# A helical minibinder against an anti-sigma factor antagonist

The binder covers a mostly helical surface of an anti-sigma factor antagonist, where hydrophobic side chains lie among several arginines and beside acidic loops. It is a 94-residue minibinder that presents three helices to this face.

Target sequence: MSIEHAEIHSSEGNLQGGEESVGGDVDVHHDPAPLTRHLRIHRDGGHLVLEFHGEIDVAAASEITPFLDSATGRPTPRVVIDLRPVEFFDCSGLRLLFRARRRVLAQGGTLHLVCTEPLTLRILRITGLAQVLPPSASVAEALSRPEAAGSVETG

Starting binder sequence: SRPLTLEELKESFSEVVRLWVAHAKRRGIPMEVMRDANETVGRLLREEVLPAGGPQIALQIRAFEPYGRAAARALDADLEERLRRADAEVDRLA

This is the structural model for those sequences.
Amino acid sequence: MSIEHAEIHSSEGNLQGGEESVGGDVDVHHDPAPLTRHLRIHRDGGHLVLEFHGEIDVAAASEITPFLDSATGRPTPRVVIDLRPVEFFDCSGLRLLFRARRRVLAQGGTLHLVCTEPLTLRILRITGLAQVLPPSASVAEALSRPEAAGSVETG
Amino acid sequence: SRPLTLEELKESFSEVVRLWVAHAKRRGIPMEVMRDANETVGRLLREEVLPAGGPQIALQIRAFEPYGRAAARALDADLEERLRRADAEVDRLA
């Protein structure tokens, strides 16, 4: 059961954008872990919103992947990926978007993308990913898109 | 929006590549990790975007291939500059 994987609720409350860097000293006593440095999760109606923060490179992608897998592995997942807080985005970030899309499609869900940062928008355009995962300017805009072609799911 | 020409795509990829290489250098990300990620994305574009995309996608794939070569050249130039600085430092100590 992927939904009780609960890292969605572990969402903002436990994993702040601070570091969980653990070097050789890991003695943390159930400290409410901050949201990861690169990911915050919240609900907006029937959708889980995964906000990506900071520099999304291979290390950030490793931090994000398990939460993204949990969010996208549910039956009929309804997910928004919000790239507005991103400060840098490379091929590892692109791989995450492809991963999310593939997983959501396999489960019959919906995936929306929010992005306003000009360099990241350019990356989406020149790679062609914007054709299959078009960005919106806000979560509200993404959720208001017409559904005539078919993805649908109301919570 | 309007289709991009191959040259516009190459120019845009060159700019992006420079930013990606500079970041990888700052973070100590090995070149093979960057190359693997780039090759994976290229494969995913052909598998998942080309079937759904419009007539532009073949141009985008062609533009994407030189990106790997541009990134390799940028990393090589940076390595050469680092070696040049090291040689100068050794000469200064002699």
């Amino acid at each position: 059961m992927s939904i009780e994987h609960a890292e969605i609720h572990s969402s903002e409350g436990n994993l702040q954008g601070g570091e969980e860097s653990v070097g050789g000293d890991v003695d943390v006593h159930h400290d409410p872990a901050p949201l990861t440095r690169h990911l915050r999760i919240h609900r907006d109606g029937g959708h889980l919103v995964l906000e990506f923060h900071g520099e999304i490179d291979v290390a950030a992608a490793s931090e994000i992947t398990p939460f993204l897998d949990s969010a996208t592995g549910r039956p009929t997942p309804r997910v928004v990926i919000d790239l507005r807080p991103v400060e840098f985005f490379d091929c590892s970030g692109l791989r995450l978007l492809f991963r999310a899309r593939r997983r959501v499609l396999a489960q019959g869900g919906t995936l929306h993308l929010v992005c306003t940062e000009p360099l990241t928008l350019r990356i989406l355009r020149i790679t062609g990913l914007a054709q299959v995962l078009p960005p919106s300017a806000s979560v509200a805009e993404a959720l208001s898109r017409p559904e005539a072609a078919g993805s649908v799911e109301t919570g | 929006s309007r289709p991009l020409t191959l040259e516009e795509l190459k120019e845009s990829f060159s700019e992006v590549v420079r930013l990606w290489v500079a970041h990888a250098k700052r973070r100590g990300i090995p070149m093979e990790v960057m190359r693997d990620a780039n090759e994976t994305v290229g494969r995913l574009l052909r598998e998942e975007v080309l079937p759904a995309g419009g007539p532009q996608i073949a141009l985008q794939i062609r533009a994407f291939e030189p990106y790997g070569r541009a990134a390799a050249r940028a990393l090589d130039a940076d390595l050469e500059e680092r070696l040049r600085r090291a040689d100068a430092e050794v000469d200064r100590l002699a």

Every structure and every effect on binding here is computed from a prediction of the interface, and none is measured. At each step a script makes two substitutions in the parent, meaning the best binder so far. Because they come in pairs, any explanation that singles one out is an inference.

## The surface around target Phe98

Step 1 makes p.Phe13Lys and p.Leu45Gln, and predicted affinity is far lower than the parent's. In the parent, binder Phe13 rests against target Ile126 and Thr127, while binder Leu45 lies against target Phe98 and Thr127. The variant cannot be placed reliably on the target, plausibly because both polar replacements face the same largely nonpolar patch.

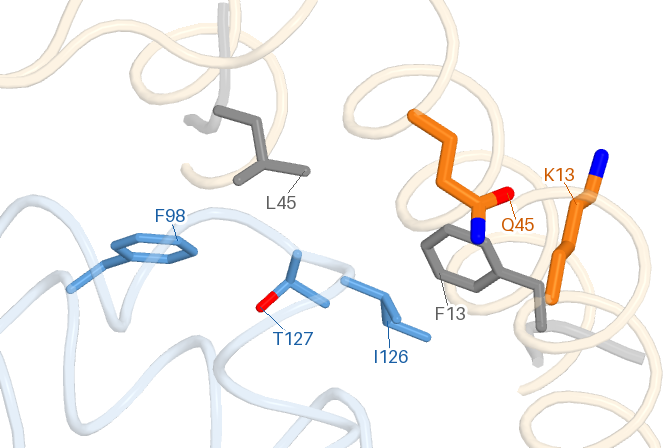
Substitutions p.Phe13Lys and p.Leu45Gln near target Phe98, Ile126 and Thr127, with old side chains gray, new ones orange and target residues blue. Only one of the repeated predictions is pictured each time, with dashes for its possible hydrogen bonds; only those that persist from model to model count as bonds in the text.

In step 2, p.Leu44Asp and p.Ala52Arg are expected to leave affinity about the same, and the parent stays. Binder Asp44 keeps the leucine's contact with target Phe98 and adds a salt bridge to target Arg102, but binder Glu47 loses its own bridge to that arginine. Binder Arg52 reaches target Val132, which alanine only grazed, while coming close to the like charge of target Arg101. The gains and costs may cancel.

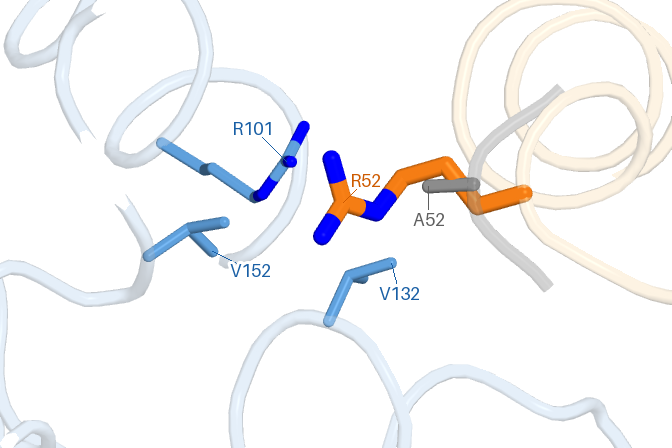
Substitution p.Ala52Arg with target Arg101, Val132 and Val152.

Once p.Val41Ala and p.Val49Ile are made in step 3, the modelled interaction is weakened. Binder Val41 sits against target Cys91 and Leu94, whereas alanine makes only glancing contacts and probably leaves a gap. Binder Ile49 stays on target Phe98 but trades target Gly128 for Val132. The salt bridge from binder Asp36 to target Arg95 also goes.

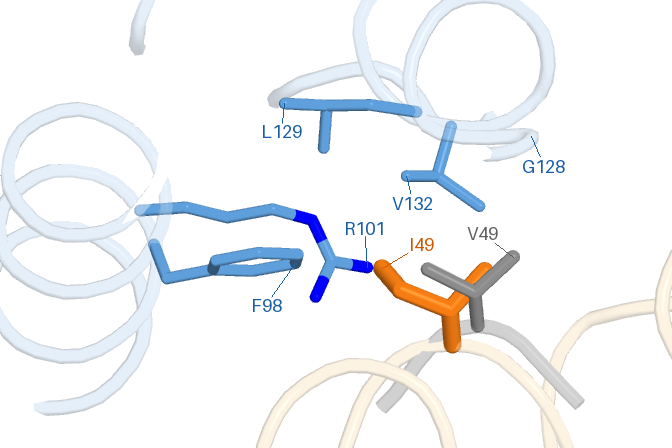
Substitution p.Val49Ile among target Phe98, Arg101, Gly128, Leu129 and Val132.

For the step 4 variant, p.Leu45Glu with p.Glu47Asp, predicted affinity is far below the parent's. Binder position 45 lets go of target Phe98 and Thr127, the shorter acid at 47 no longer pairs with target Arg102, and the whole binder shifts. A carboxylate is costly to bury, so it seems a poor fit for the leucine's site.

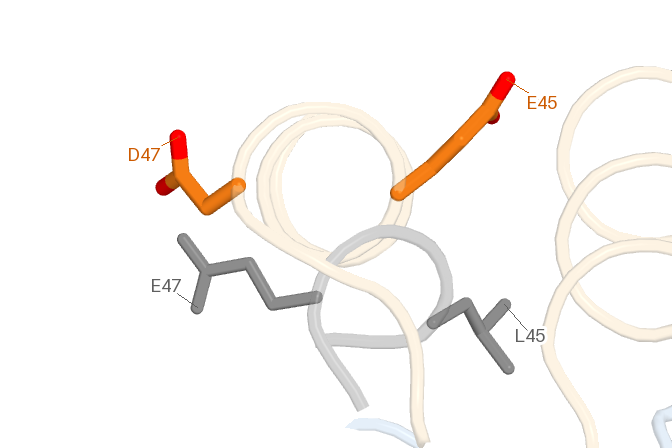
Substitutions p.Leu45Glu and p.Glu47Asp, with the old binder laid onto the new pose and no target residue close enough to draw.

## The target's arginine rim

In step 5, p.Ala37Glu and p.Ala52Arg are expected to raise affinity, and the variant becomes the parent. Binder Ala37 simply touched target Cys91. Glutamate hydrogen-bonds to target Ser92 and takes over the salt bridge to target Arg95 from binder Asp36. Binder Arg52 again lies against target Val132, near Arg101. Since Arg52 brought no net gain alongside Asp44, Glu37 is the likelier contributor, though it is never tested alone.

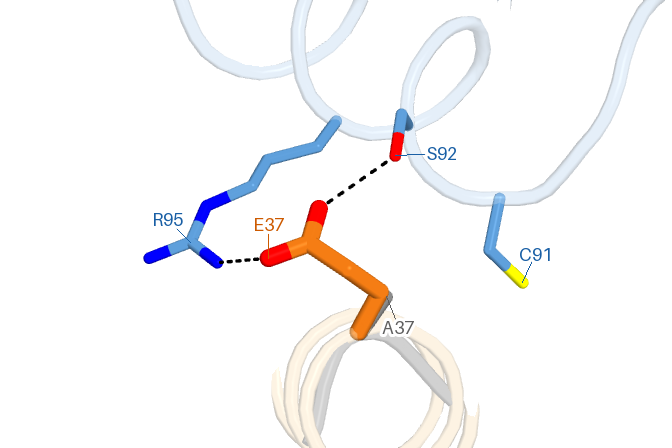
Substitution p.Ala37Glu with target Cys91, Ser92 and Arg95.

With p.Leu45Lys and p.Arg52Asn in step 6, the modelled interaction is severely undermined. The pair removes the binder leucine lying against target Phe98 and Thr127 and the binder arginine reaching target Val132, and no dependable binding arrangement emerges. Position 45 may dislike a positive charge as much as a negative one.

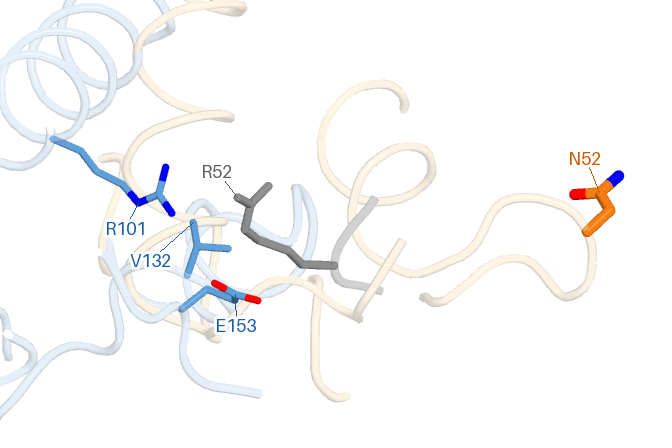
Substitution p.Arg52Asn, with the variant laid onto the parent's pose, near target Arg101, Val132 and Glu153.

Step 7 brings p.Arg2Lys and p.Glu48Asn, and predicted affinity is lower than the parent's. Binder Glu48 bridges to target Arg101 and Arg102, and neutral asparagine keeps only the contact with target Phe98. Binder position 2 also loses its backbone hydrogen bond to target Arg125. Leaving the arginines without this acid is a reasonable explanation, though the binder's N-terminus may contribute.

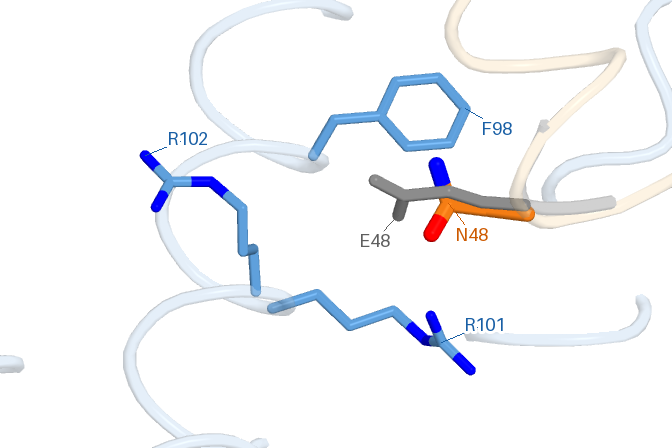
Substitution p.Glu48Asn with target Phe98, Arg101 and Arg102.

## Helix 3 and the edges of the interface

In step 8, p.Phe13Gly and p.Gln60Leu are expected to lower affinity sharply. Glycine strips the binder of the ring covering target Ile126 and Thr127, and is also a poor helix former. Binder Gln60 hydrogen-bonds to the backbone of target Arg125 and Ile126. Leucine has no polar group to do this and contacts target Thr127 instead, so both substitutions take something from the same site.

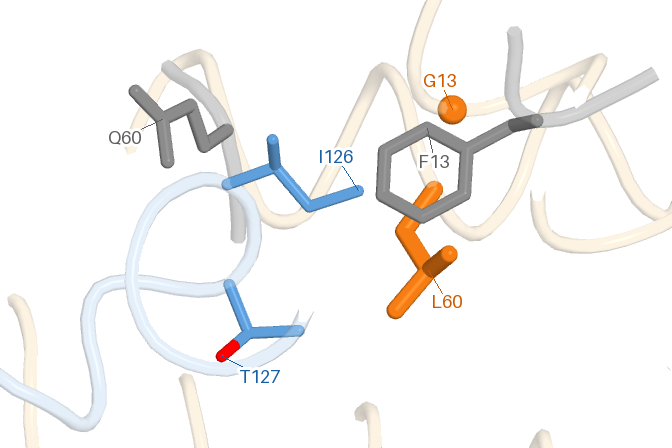
Substitutions p.Gln60Leu and p.Phe13Gly near target Ile126 and Thr127, with the old binder laid onto the new pose.

Once p.Glu37Tyr and p.Ile57Leu are made in step 9, the modelled interaction is greatly weakened. Binder Tyr37 spreads over target Val58, Cys91, Ser92 and Arg95, but gives up the glutamate's hydrogen bond and salt bridge. Binder position 57 moves from target Gln131 to Gly128. Broader coverage may be a poor exchange for matching the charge of that arginine.

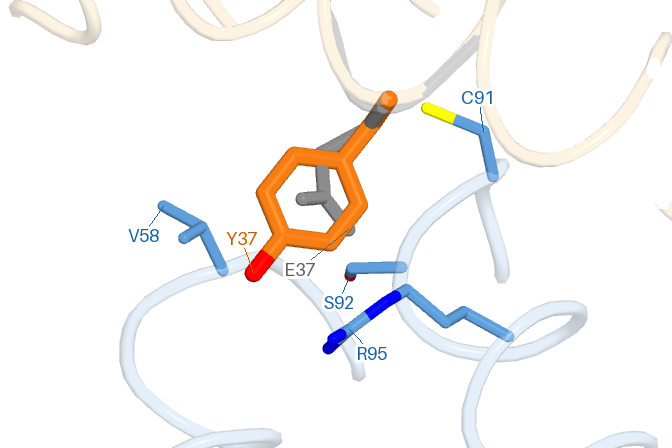
Substitution p.Glu37Tyr among target Val58, Cys91, Ser92 and Arg95.

The step 10 variant, p.Leu19Lys with p.Arg52Ala, has lower predicted affinity than the parent. Binder Lys19 still contacts target Leu119, presumably through its aliphatic stem, but Ala52 hardly reaches target Val132. Binder Phe64 also leaves target Cys91. The result suggests that Arg52 may be useful despite the nearby positive charge.

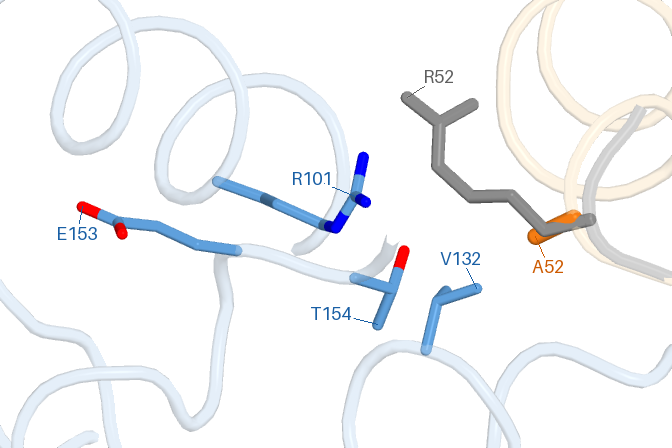
Substitution p.Arg52Ala near target Arg101, Val132, Glu153 and Thr154.

## The end of helix 2 and the face of helix 1

In step 11, p.Leu45Pro and p.Glu48Asp are expected to reduce affinity greatly. The prediction finds no convincing placement for this variant. Proline removes the leucine that meets target Phe98 and Thr127 and probably distorts the binder's helix 2, while aspartate shortens the acid that reached target Arg101 and Arg102.

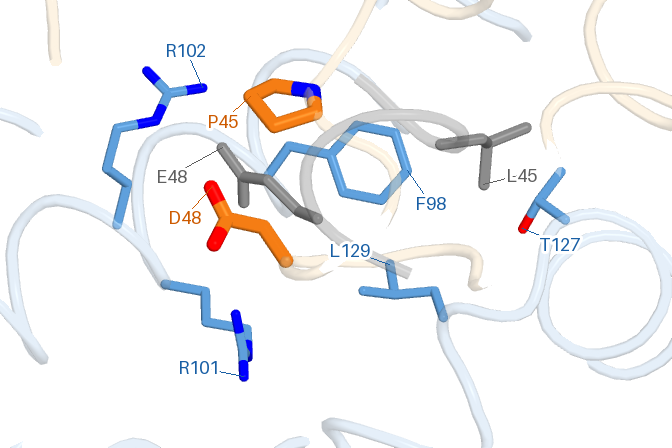
Substitutions p.Glu48Asp and p.Leu45Pro with target Phe98, Arg101, Arg102, Thr127 and Leu129.

With p.Leu44Ile and p.Arg52Trp in step 12, the modelled interaction is much weaker. Binder Ile44 still meets target Phe98, but Trp52 finds no lasting contact to replace the arginine's on target Val132. Binder Leu45 slips from target Thr127 and binder Glu48 from target Phe98. A rigid ring may be unable to follow the arginine's path, and β-branching at 44 may disturb its neighbors.

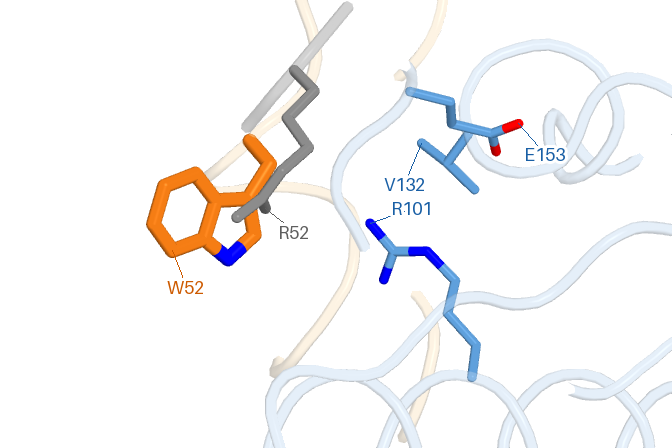
Substitution p.Arg52Trp near target Arg101, Val132 and Glu153.

Step 13 pairs p.Phe13Tyr with p.Leu44Ile, and predicted affinity is lower than the parent's. Binder Tyr13 keeps target Ile126 but loses Thr127. Binder Ile44 stays on target Phe98, yet binder Glu48 again leaves that ring and now drops its bridge to target Arg101. The repetition casts suspicion on isoleucine, without clearing the tyrosine's added hydroxyl.

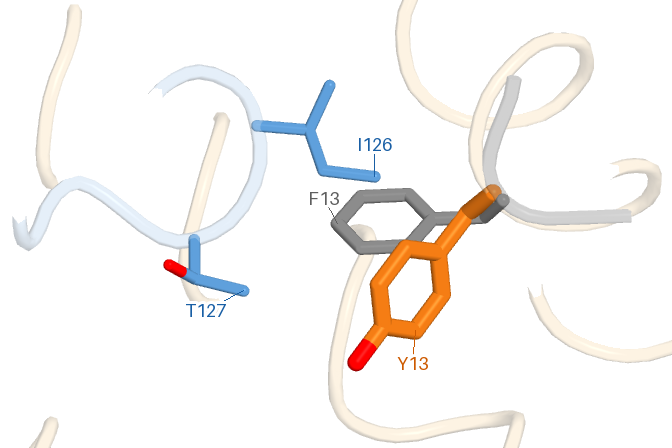
Substitution p.Phe13Tyr with target Ile126 and Thr127.

In step 14, p.Leu19Lys and p.Leu44Asp are expected to raise affinity, and both pass into the new parent. Binder Lys19 retains target Leu119, while binder Asp44 keeps target Phe98 and adds a salt bridge to target Arg102. Binder Val16 picks up target Ile126 as binder Phe13 releases target Thr127. The bridge is an appealing explanation, but Asp44 gave no net gain in step 2 and Lys19 was in a losing pair in step 10, so the benefit may depend on context.

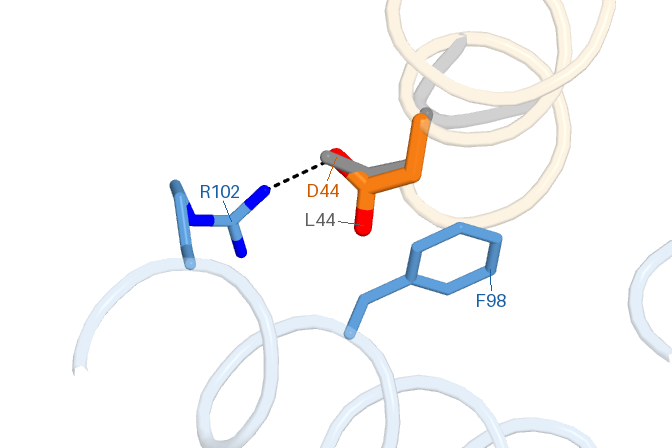
Substitution p.Leu44Asp with target Phe98 and Arg102.

## Around target Cys91 and the acidic loops

Once p.Asn38Ser and p.Asp76Glu are made in step 15, the modelled interaction is strongly undermined. Binder Asn38 lies against target Cys91, which the shorter serine only brushes. Binder position 76 has no consistent target contact before or after. Binder Arg2 and Leu4 let go of target Arg125, although new contacts form elsewhere. These changes do not readily explain so large a drop.

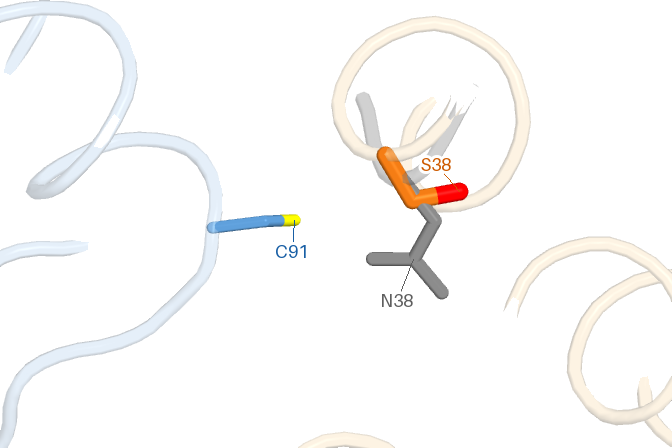
Substitution p.Asn38Ser beside target Cys91.

For the step 16 variant, p.Trp20Thr with p.Phe64Met, predicted affinity is far lower than the parent's. Binder Trp20 fits among target Phe88, Asp90, Cys91 and Ile123 and hydrogen-bonds to the backbone of target Phe89. Threonine loses that bond and only skims the site. Binder Met64 keeps target Thr127 but exchanges Cys91 for Ile126. Emptying the tryptophan's site is probably the larger cost.

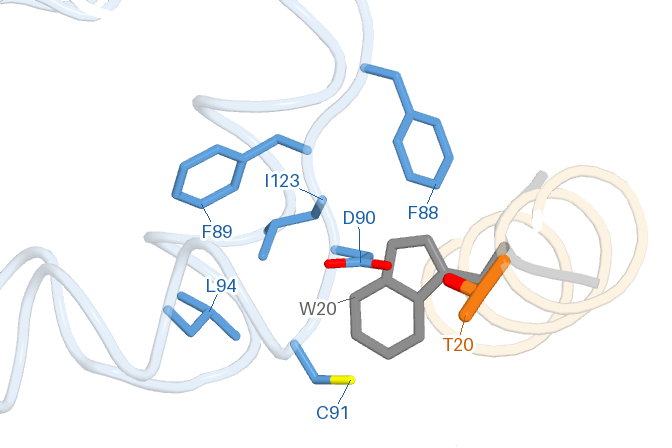
Substitution p.Trp20Thr among target Phe88, Phe89, Asp90, Cys91, Leu94 and Ile123.

In step 17, p.Ser1Thr and p.Ile29Glu are expected to leave affinity essentially intact, and the parent is kept. Binder Thr1 loses the serine's hydrogen bond to target Arg125. Binder Glu29 gives up the isoleucine's contacts with target Asp57 and Val58 and approaches the like charge of target Asp90. The contacts alone would suggest a penalty, but both positions lie in loops that may absorb the changes.

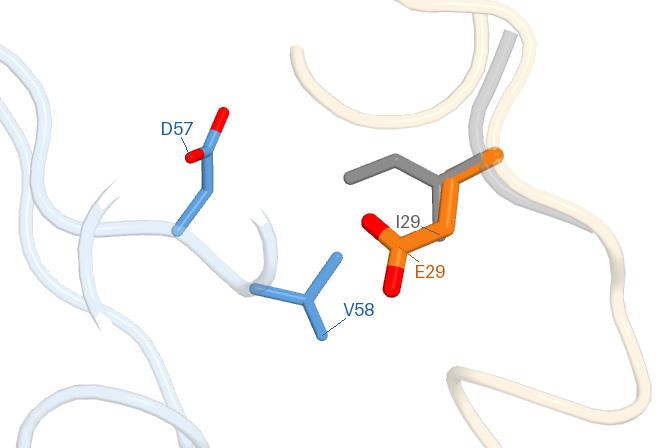
Substitution p.Ile29Glu near target Asp57 and Val58.

With p.Val33Lys and p.Gln60Gly in step 18, the modelled interaction is greatly weakened. Binder Lys33 still meets target Val58, as valine did. Binder Gly60 cannot make the glutamine's hydrogen bonds to the backbone of target Arg125 and Ile126, and binder Arg2, Leu4 and Ser12 lose contacts with that same stretch. As in step 8, removing the amide accompanies a large loss.

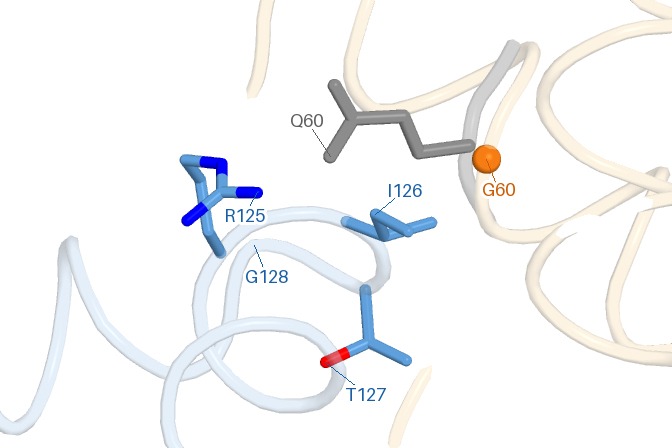
Substitution p.Gln60Gly with target Arg125, Ile126, Thr127 and Gly128.

## The complete interface

The best design comes from step 14 and carries p.Leu19Lys, p.Ala37Glu, p.Leu44Asp and p.Ala52Arg. Its predicted binding is far better than the starting design's, and its interface is modelled with confidence.

Final binder sequence: SRPLTLEELKESFSEVVRKWVAHAKRRGIPMEVMRDENETVGRDLREEVLPRGGPQIALQIRAFEPYGRAAARALDADLEERLRRADAEVDRLA

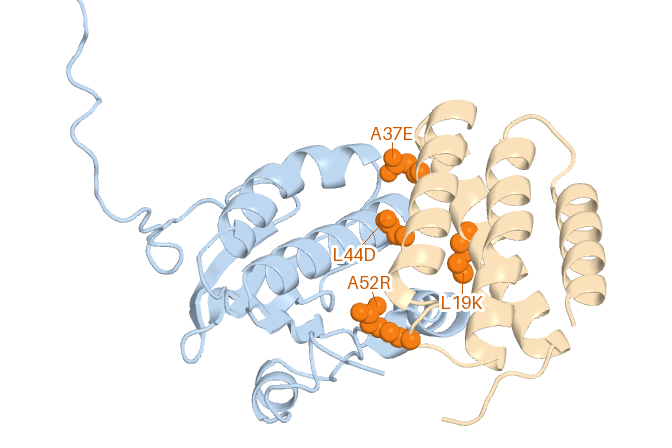
The whole final complex, with the target pale blue, the binder pale orange and side chains that differ from the start as orange spheres.

The predictions favor a hydrophobic center, with binder Leu45 against target Phe98 and Thr127, binder Phe13 on target Ile126, binder Val41 on target Cys91 and Leu94, and binder Trp20 beside target Phe88 and Ile123. They also favor an amide at binder position 60, where glutamine bonds to the target backbone, and retaining binder Asn38 beside target Cys91.

Around that center, the favored designs offer acids to the target's arginines: binder Glu37 to Arg95, Asp44 to Arg102, and Glu48 to Arg101 and Arg102. Binder Arg52 reaches target Val132, and position 19 can meet target Leu119 with a lysine. Binder His23, Arg26 and Arg27 face target Glu55 and Asp57, but are never varied.

With the caution that every substitution has a partner, the predictions argue against polar residues or proline at binder position 45, smaller side chains at 13, 20 or 41, and loss of the glutamine at 60. They also disfavor neutralizing the acids at 37 or 48, isoleucine at 44, and bulky aromatic rings at 37 or 52.